The target is an AMIN-like domain-containing protein from Corynebacterium. Its binding site combines the face of a β-sheet with adjoining loops and an extended N-terminal segment.

Target sequence: MTTAPATPTPTATPTAVLAGINRDKADHNPNLSPESQRPSEPAQLVVSKVRVDTHDGDSGVVDRIEVQLEGDGEPGWFVDYTSTPMKVSVGKPLTIDGQEFLNINVDGTIHPGEIGVDITELIQVANPSDNVVAVVNGGTSEGRSQIVVGLRDKAPYSVQMLDNPKRLIIDLQR

Starting 63-residue minibinder: MKFLRPAVLKYKDKDGKEVYRWFDFFKENGKILAYRSIKNGIFYEEVKLEDFVDLEEVYSVLQ

Computed backbone of the complex, before any changes:
Amino acid sequence: MTTAPATPTPTATPTAVLAGINRDKADHNPNLSPESQRPSEPAQLVVSKVRVDTHDGDSGVVDRIEVQLEGDGEPGWFVDYTSTPMKVSVGKPLTIDGQEFLNINVDGTIHPGEIGVDITELIQVANPSDNVVAVVNGGTSEGRSQIVVGLRDKAPYSVQMLDNPKRLIIDLQR
Amino acid sequence: MKFLRPAVLKYKDKDGKEVYRWFDFFKENGKILAYRSIKNGIFYEEVKLEDFVDLEEVYSVLQ
Repeated sequence: MTTAPATPTPTATPTAVLAGINRDKADHNPNLSPESQRPSEPAQLVVSKVRVDTHDGDSGVVDRIEVQLEGDGEPGWFVDYTSTPMKVSVGKPLTIDGQEFLNINVDGTIHPGEIGVDITELIQVANPSDNVVAVVNGGTSEGRSQIVVGLRDKAPYSVQMLDNPKRLIIDLQR
Repeated sequence: MKFLRPAVLKYKDKDGKEVYRWFDFFKENGKILAYRSIKNGIFYEEVKLEDFVDLEEVYSVLQ
């Protein structure tokens, strides 16, 4: 089957039409449901560090995952639980320890090589957790960076954005 | 226009190759729209739903 003459050429849609649609601040209340936010325009960020910083809080143990960001703009995200972790860039199962898995997909990102960010020590465990058993870099593709967290037990989580430095904070409340 | 969610789905690209890519799904006037990034979130192209390898999978992830 061949195309007919005068077929219109597809036109790229500028990010401004799509960025900011339904963009709201994250709700700080822990929950088990997916959480999402669209990135700012522009957003050209790199995930430069991922820290596990677990501590005792007033209402129990908090497992904090800090995703540090370098570059321009504010991130978007899509965070959800899955029982079948995937390395998204290649569409194949991800090998990772744990019983429950939290996908942290960070939107508005570019490959760290594009701005010379060194990620050889990306994952840091500042204060270890008996519930967070693995953190794996799933890579960056098509404006999105994947971090997968392996857990012993599913826990309600919240998402917030902090500055100085820019950090996407995921808190798991046990 | 309302953003629904992103998803990774298998689709047939313009060369006929079946590949996995990120798509962003929106709803407008009851119609599902799918976009993919063509320049790291700077430009997007709309993708026809018929270009997905498994259209039922698309509707399943959007439930």

All structures and effects on binding described here are computational predictions, not laboratory measurements. Each step mutates the binder and is compared with the baseline, the best design up to that point.

## Step 1: I42T

Binder loop residue I42 hydrogen-bonds to target T15 through its backbone. With I42T in place, predicted binding is about the same, and the baseline stands. Threonine keeps a backbone bond to T15, suggesting that the side chain matters little in this pose.

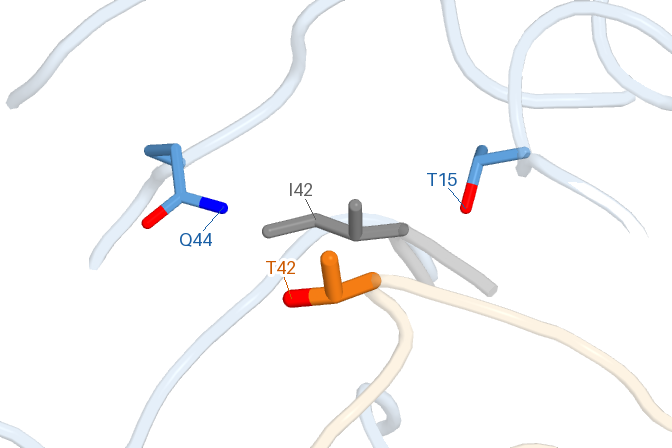
I42T near target T15 and Q44, with the old side chain gray, the new one orange and target residues blue. Dashes in these pictures mark polar contacts in a single prediction; the description keeps to bonds found in a majority of the models.

## Step 2: R21F

In the binder's second strand, R21 lies against target E142 and forms a salt bridge with it. R21F is a probable wash and is not kept. Phenylalanine still touches E142, but the salt bridges from binder R21 and R36 disappear, so they seem to contribute little.

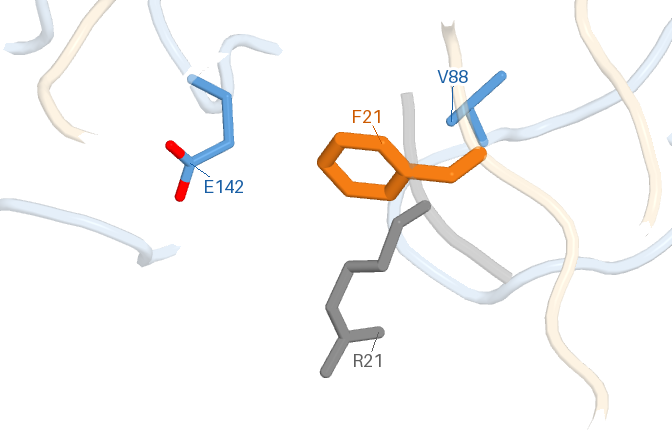
R21F beside target V88 and E142.

## Step 3: F43H

F43, in the binder's fourth strand, rests on target P14 and bonds through its backbone to T15. Under F43H, interaction is predicted to be favoured, and the variant becomes the baseline. Histidine only grazes target T15 to V17, and binder G41 and I42 lose their bonds to T15. Binder R5, however, gains a salt bridge to target D80, while binder I38 and I42 reach target T15 and P42, respectively. The benefit may come from this rearrangement.

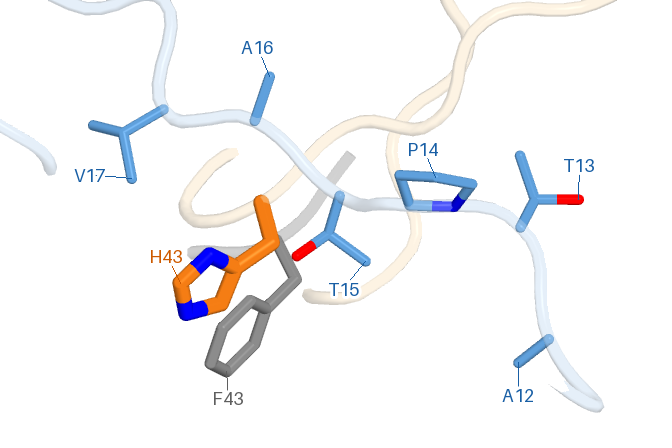
F43H along target A12 to V17.

## Step 4: K14R+R21Y+D24Q

Binder K14, in a loop, brushes target T13, while R21 pairs with target E142 and binder D24 forms salt bridges with target R38 and R144. With K14R+R21Y+D24Q in place, predicted binding is far weaker, and the variant is dropped. No reliable pose emerges. Since position 21 tolerates phenylalanine, losing the charge between the target arginines is a plausible cause, though it is not tested alone.

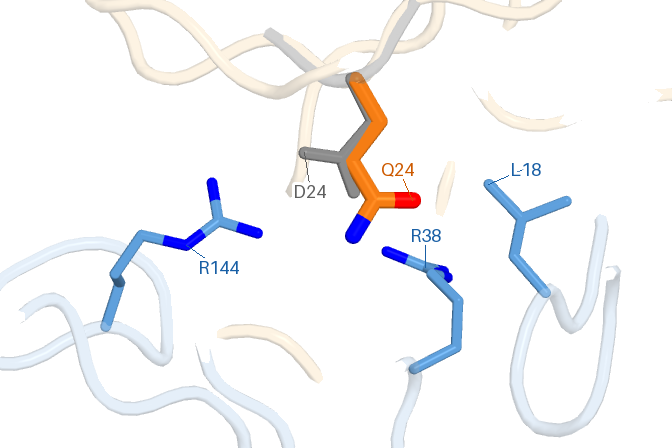
D24Q laid onto the earlier pose, with target L18, R38 and R144.

## Step 5: F3Y

In the binder's first strand, F3 contacts target N22 and R38, with a backbone bond to N22. F3Y is a probable improvement and is carried forward. Tyrosine retains the same contacts. Its hydroxyl may suit these polar neighbours, but no new bond explains the gain.

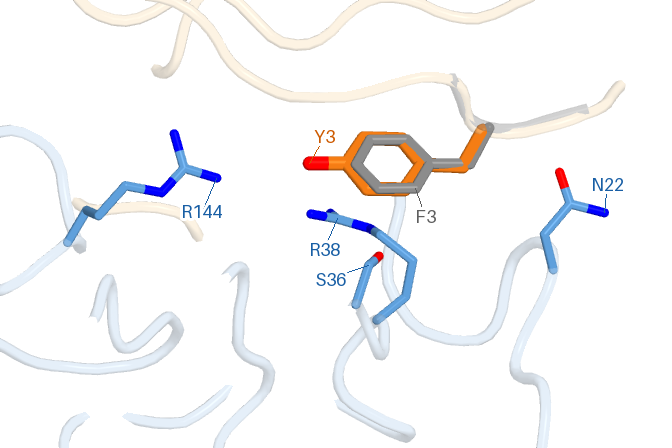
F3Y among target N22, S36, R38 and R144.

## Step 6: G41Q+H43F

Binder loop residue G41 skims target E142 and G143, and binder H43 now hydrogen-bonds to target T15. Under G41Q+H43F, interaction is expected to be essentially unaffected, so the baseline stays. Glutamine bonds to target D107 and the G143 backbone, while phenylalanine loses the T15 bond. A gain at 41 may offset the reversal at 43.

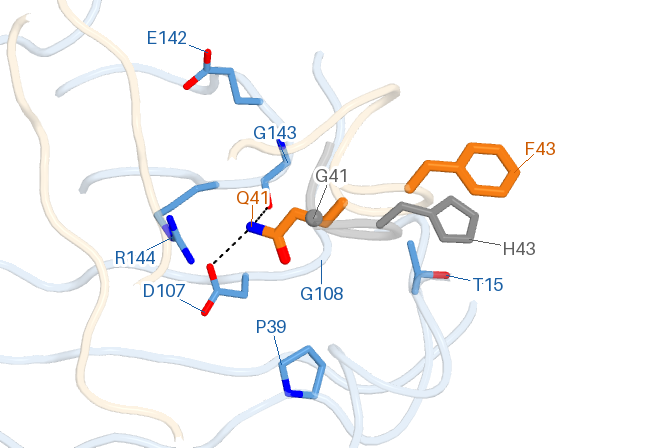
G41Q+H43F with target T15, D107, E142 and G143.

## Step 7: Y35R+G41Q

Y35, in the binder's third strand, covers target A16 and L18, whereas binder G41 makes only glancing contact. With Y35R+G41Q in place, modelled binding is far weaker, and neither mutation is kept. The binder cannot be placed with confidence. Because G41Q is tolerated in step 6, putting a charge on this nonpolar patch is the likelier problem.

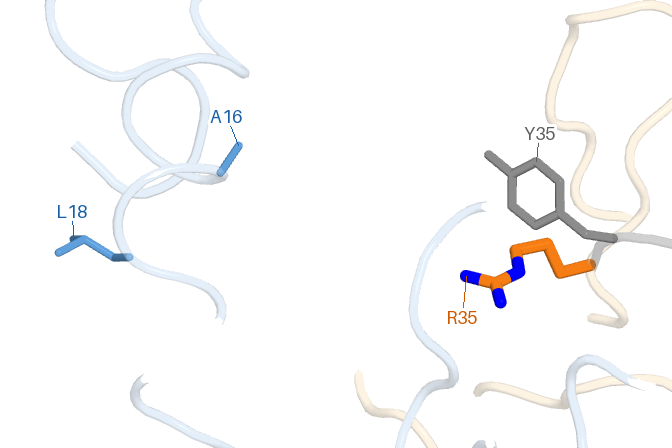
Y35R beside target A16 and L18.

## Step 8: V8A+K27E+G41Q

Binder V8, in the first strand, touches target V88. Binder K27, in the second, has no stable partner, and G41 hardly reaches the target. V8A+K27E+G41Q is a probable improvement and becomes the baseline. Alanine still meets V88, binder Y20 gains contact with target M86 and V88, and glutamine again bonds to target D107 and G143. The smaller alanine may make room for Y20, although no mutation can be credited alone.

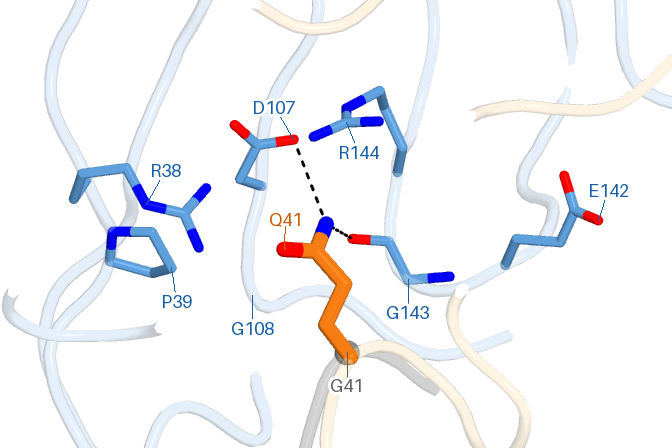
G41Q among target D107, G108, E142 and G143.

## Step 9: P6N+Y20G

Binder P6, in the first strand, sits against target F78 and R144. Binder Y20, in the second, spans target M86, V88 and G91. Under P6N+Y20G, interaction is predicted to be strongly disfavoured, and the pair is discarded. The pose is uncertain, but both mutations remove rings, probably stripping away nonpolar packing.

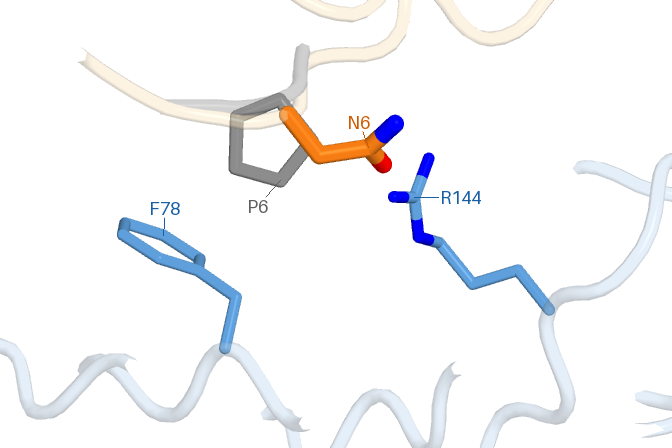
P6N laid onto the earlier pose, with target F78 and R144.

## Step 10: Y44I

Y44, in the binder's fourth strand, leans on target L18. With Y44I in place, predicted binding is weaker, so tyrosine stays. Isoleucine still reaches L18, but binder W22 loses packing with target E142, and binder N40 and Q41 lose contacts with target G143. New polar contacts elsewhere apparently do not compensate.

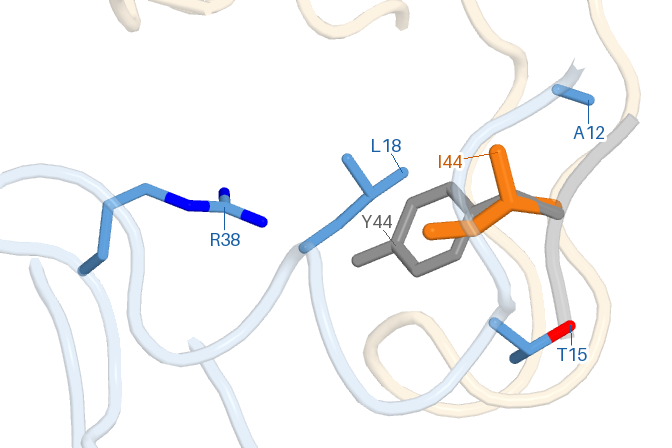
Y44I near target T15, L18 and R38.

## Step 11: R21K

Binder R21 still forms its salt bridge with target E142. R21K is a probable wash and is not adopted. Lysine touches E142 while binder R36 takes over the bridge. As in step 2, arginine appears dispensable here.

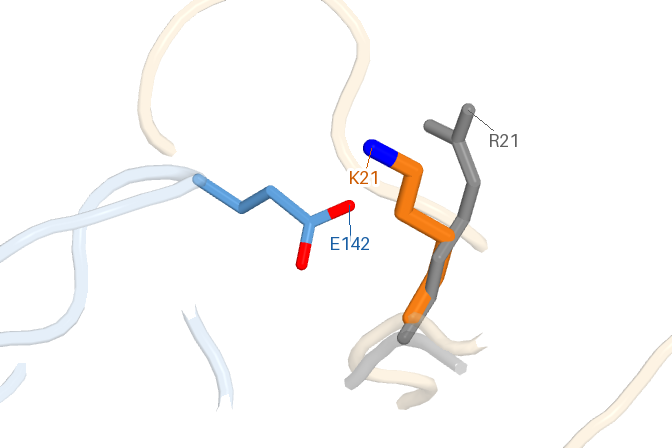
R21K beside target E142.

## Step 12: Q41N+V61I

Binder Q41 bonds to target D107 and G143, while V61, in the binder's helix, makes no lasting target contact. Under Q41N+V61I, interaction is expected to be favoured, and both mutations join the baseline. Asparagine bonds to the backbones of target G108 and E142, and its own backbone bonds to target R38. Binder K2 gains a salt bridge to target D24, and binder Y3 pairs backbones with target N22. I61 stays off the interface, so the shorter amide at 41 is the likelier, though unproven, cause.

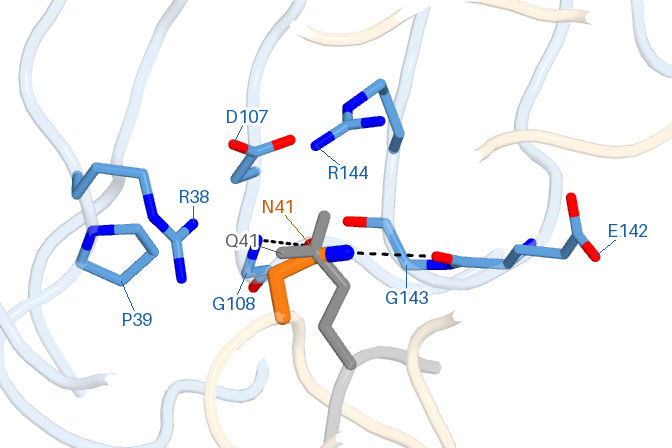
Q41N among target R38, D107, G108 and E142.

## Step 13: K39T+E46Y

Binder loop residue K39 has no steady partner, and E46, in the fourth strand, pairs backbones with target P14. With K39T+E46Y in place, computed binding is far weaker, and the baseline holds. Tyrosine keeps that bond and adds packing, yet binder M1, K2 and Y3 lose contacts with target I21, D24 and N22. These losses may explain the decline, but their origin is unclear.

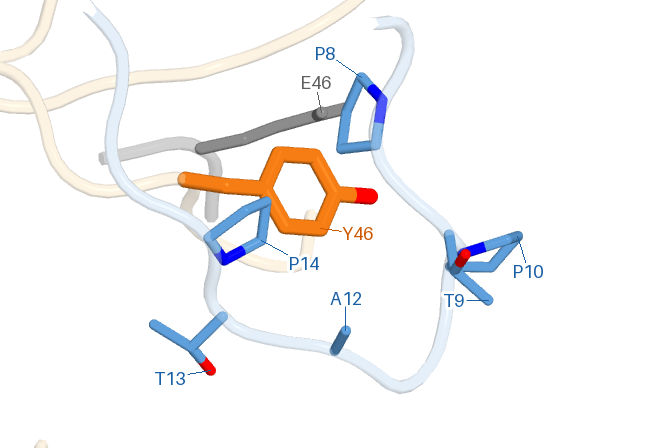
E46Y near target P10, T13 and P14.

## Step 14: Y3F+N41G

Binder Y3 contacts target N22, R23 and R38, while binder N41 links target R38, G108 and E142. Y3F+N41G is a probable large impairment and is rejected. Phenylalanine loses the R23 contact, glycine loses the loop's hydrogen bonds, and the binder's K2 salt bridge breaks. Two anchoring regions seem to weaken together.

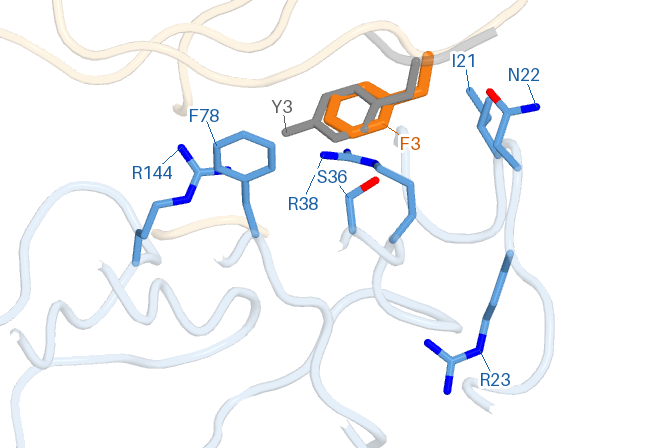
Y3F among target N22, R23 and R38.

## Step 15: Y3F+I42V

Binder Y3 lies along target N22 and R23. Binder I42 now pairs backbones with target L18 and nestles against A19, P39, S40 and E41. Under Y3F+I42V, interaction is predicted to be strongly disfavoured, and the baseline remains. Valine leaves that pocket for backbone bonds to target T15, and phenylalanine again loses R23. Position 42 may matter more than in the pose of step 1, although Y3F could account for much of the loss.

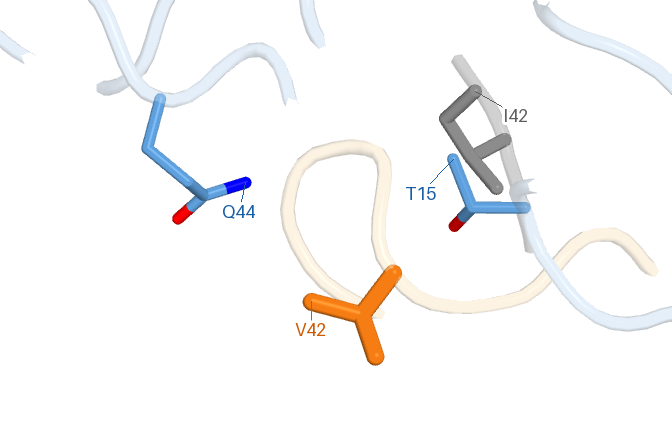
I42V with the old binder laid onto the new pose, near target T15 and Q44.

## Step 16: L4V

L4, in the binder's first strand, bonds through its backbone to target R23. With L4V in place, predicted binding is weaker, and leucine is retained. Valine has no stable target contact, perhaps because its β-branch shifts the backbone.

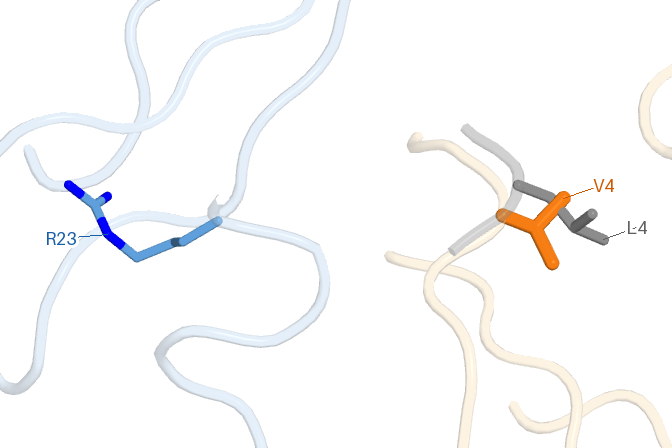
L4V beside target R23.

## What the predictions favour

The best design, from step 12, carries F3Y+V8A+K27E+G41N+F43H+V61I. It has a confidently modelled interface and is predicted to bind far better than the starting design.

Final sequence: MKYLRPAALKYKDKDGKEVYRWFDFFEENGKILAYRSIKNNIHYEEVKLEDFVDLEEVYSILQ

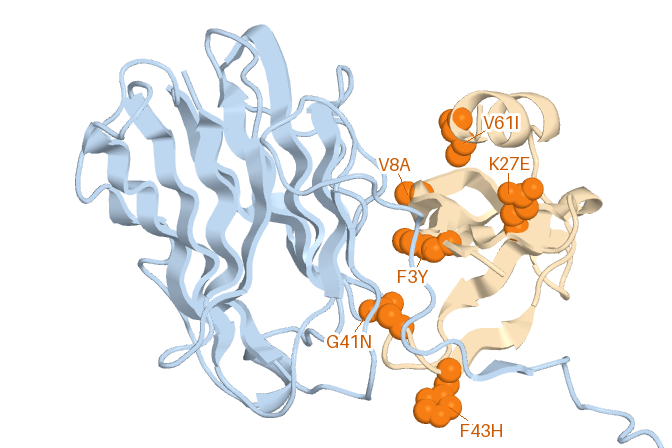
The final complex, with the target pale blue, the binder pale orange and side chains that differ from the start as orange spheres.

The predictions favour nonpolar and aromatic side chains over two target patches. Binder P6, A8, Y20 and W22 cover the region around target F78 and V88, while binder F26, Y35 and Y44 gather around target L18. Around these, the binder does best with tyrosine at 3, leucine at 4, an acid at 24 facing target R144, a short amide at 41, isoleucine at 42 and histidine at 43. Binder position 21 accepts basic or aromatic residues.

The predictions argue against valine at binder position 4 and isoleucine at 44. On the less direct evidence of combined mutations, they also disfavour neutralising binder D24, charging position 35, removing the rings at 6 and 20, shrinking 41 or 42 alongside Y3F, and introducing K39T+E46Y.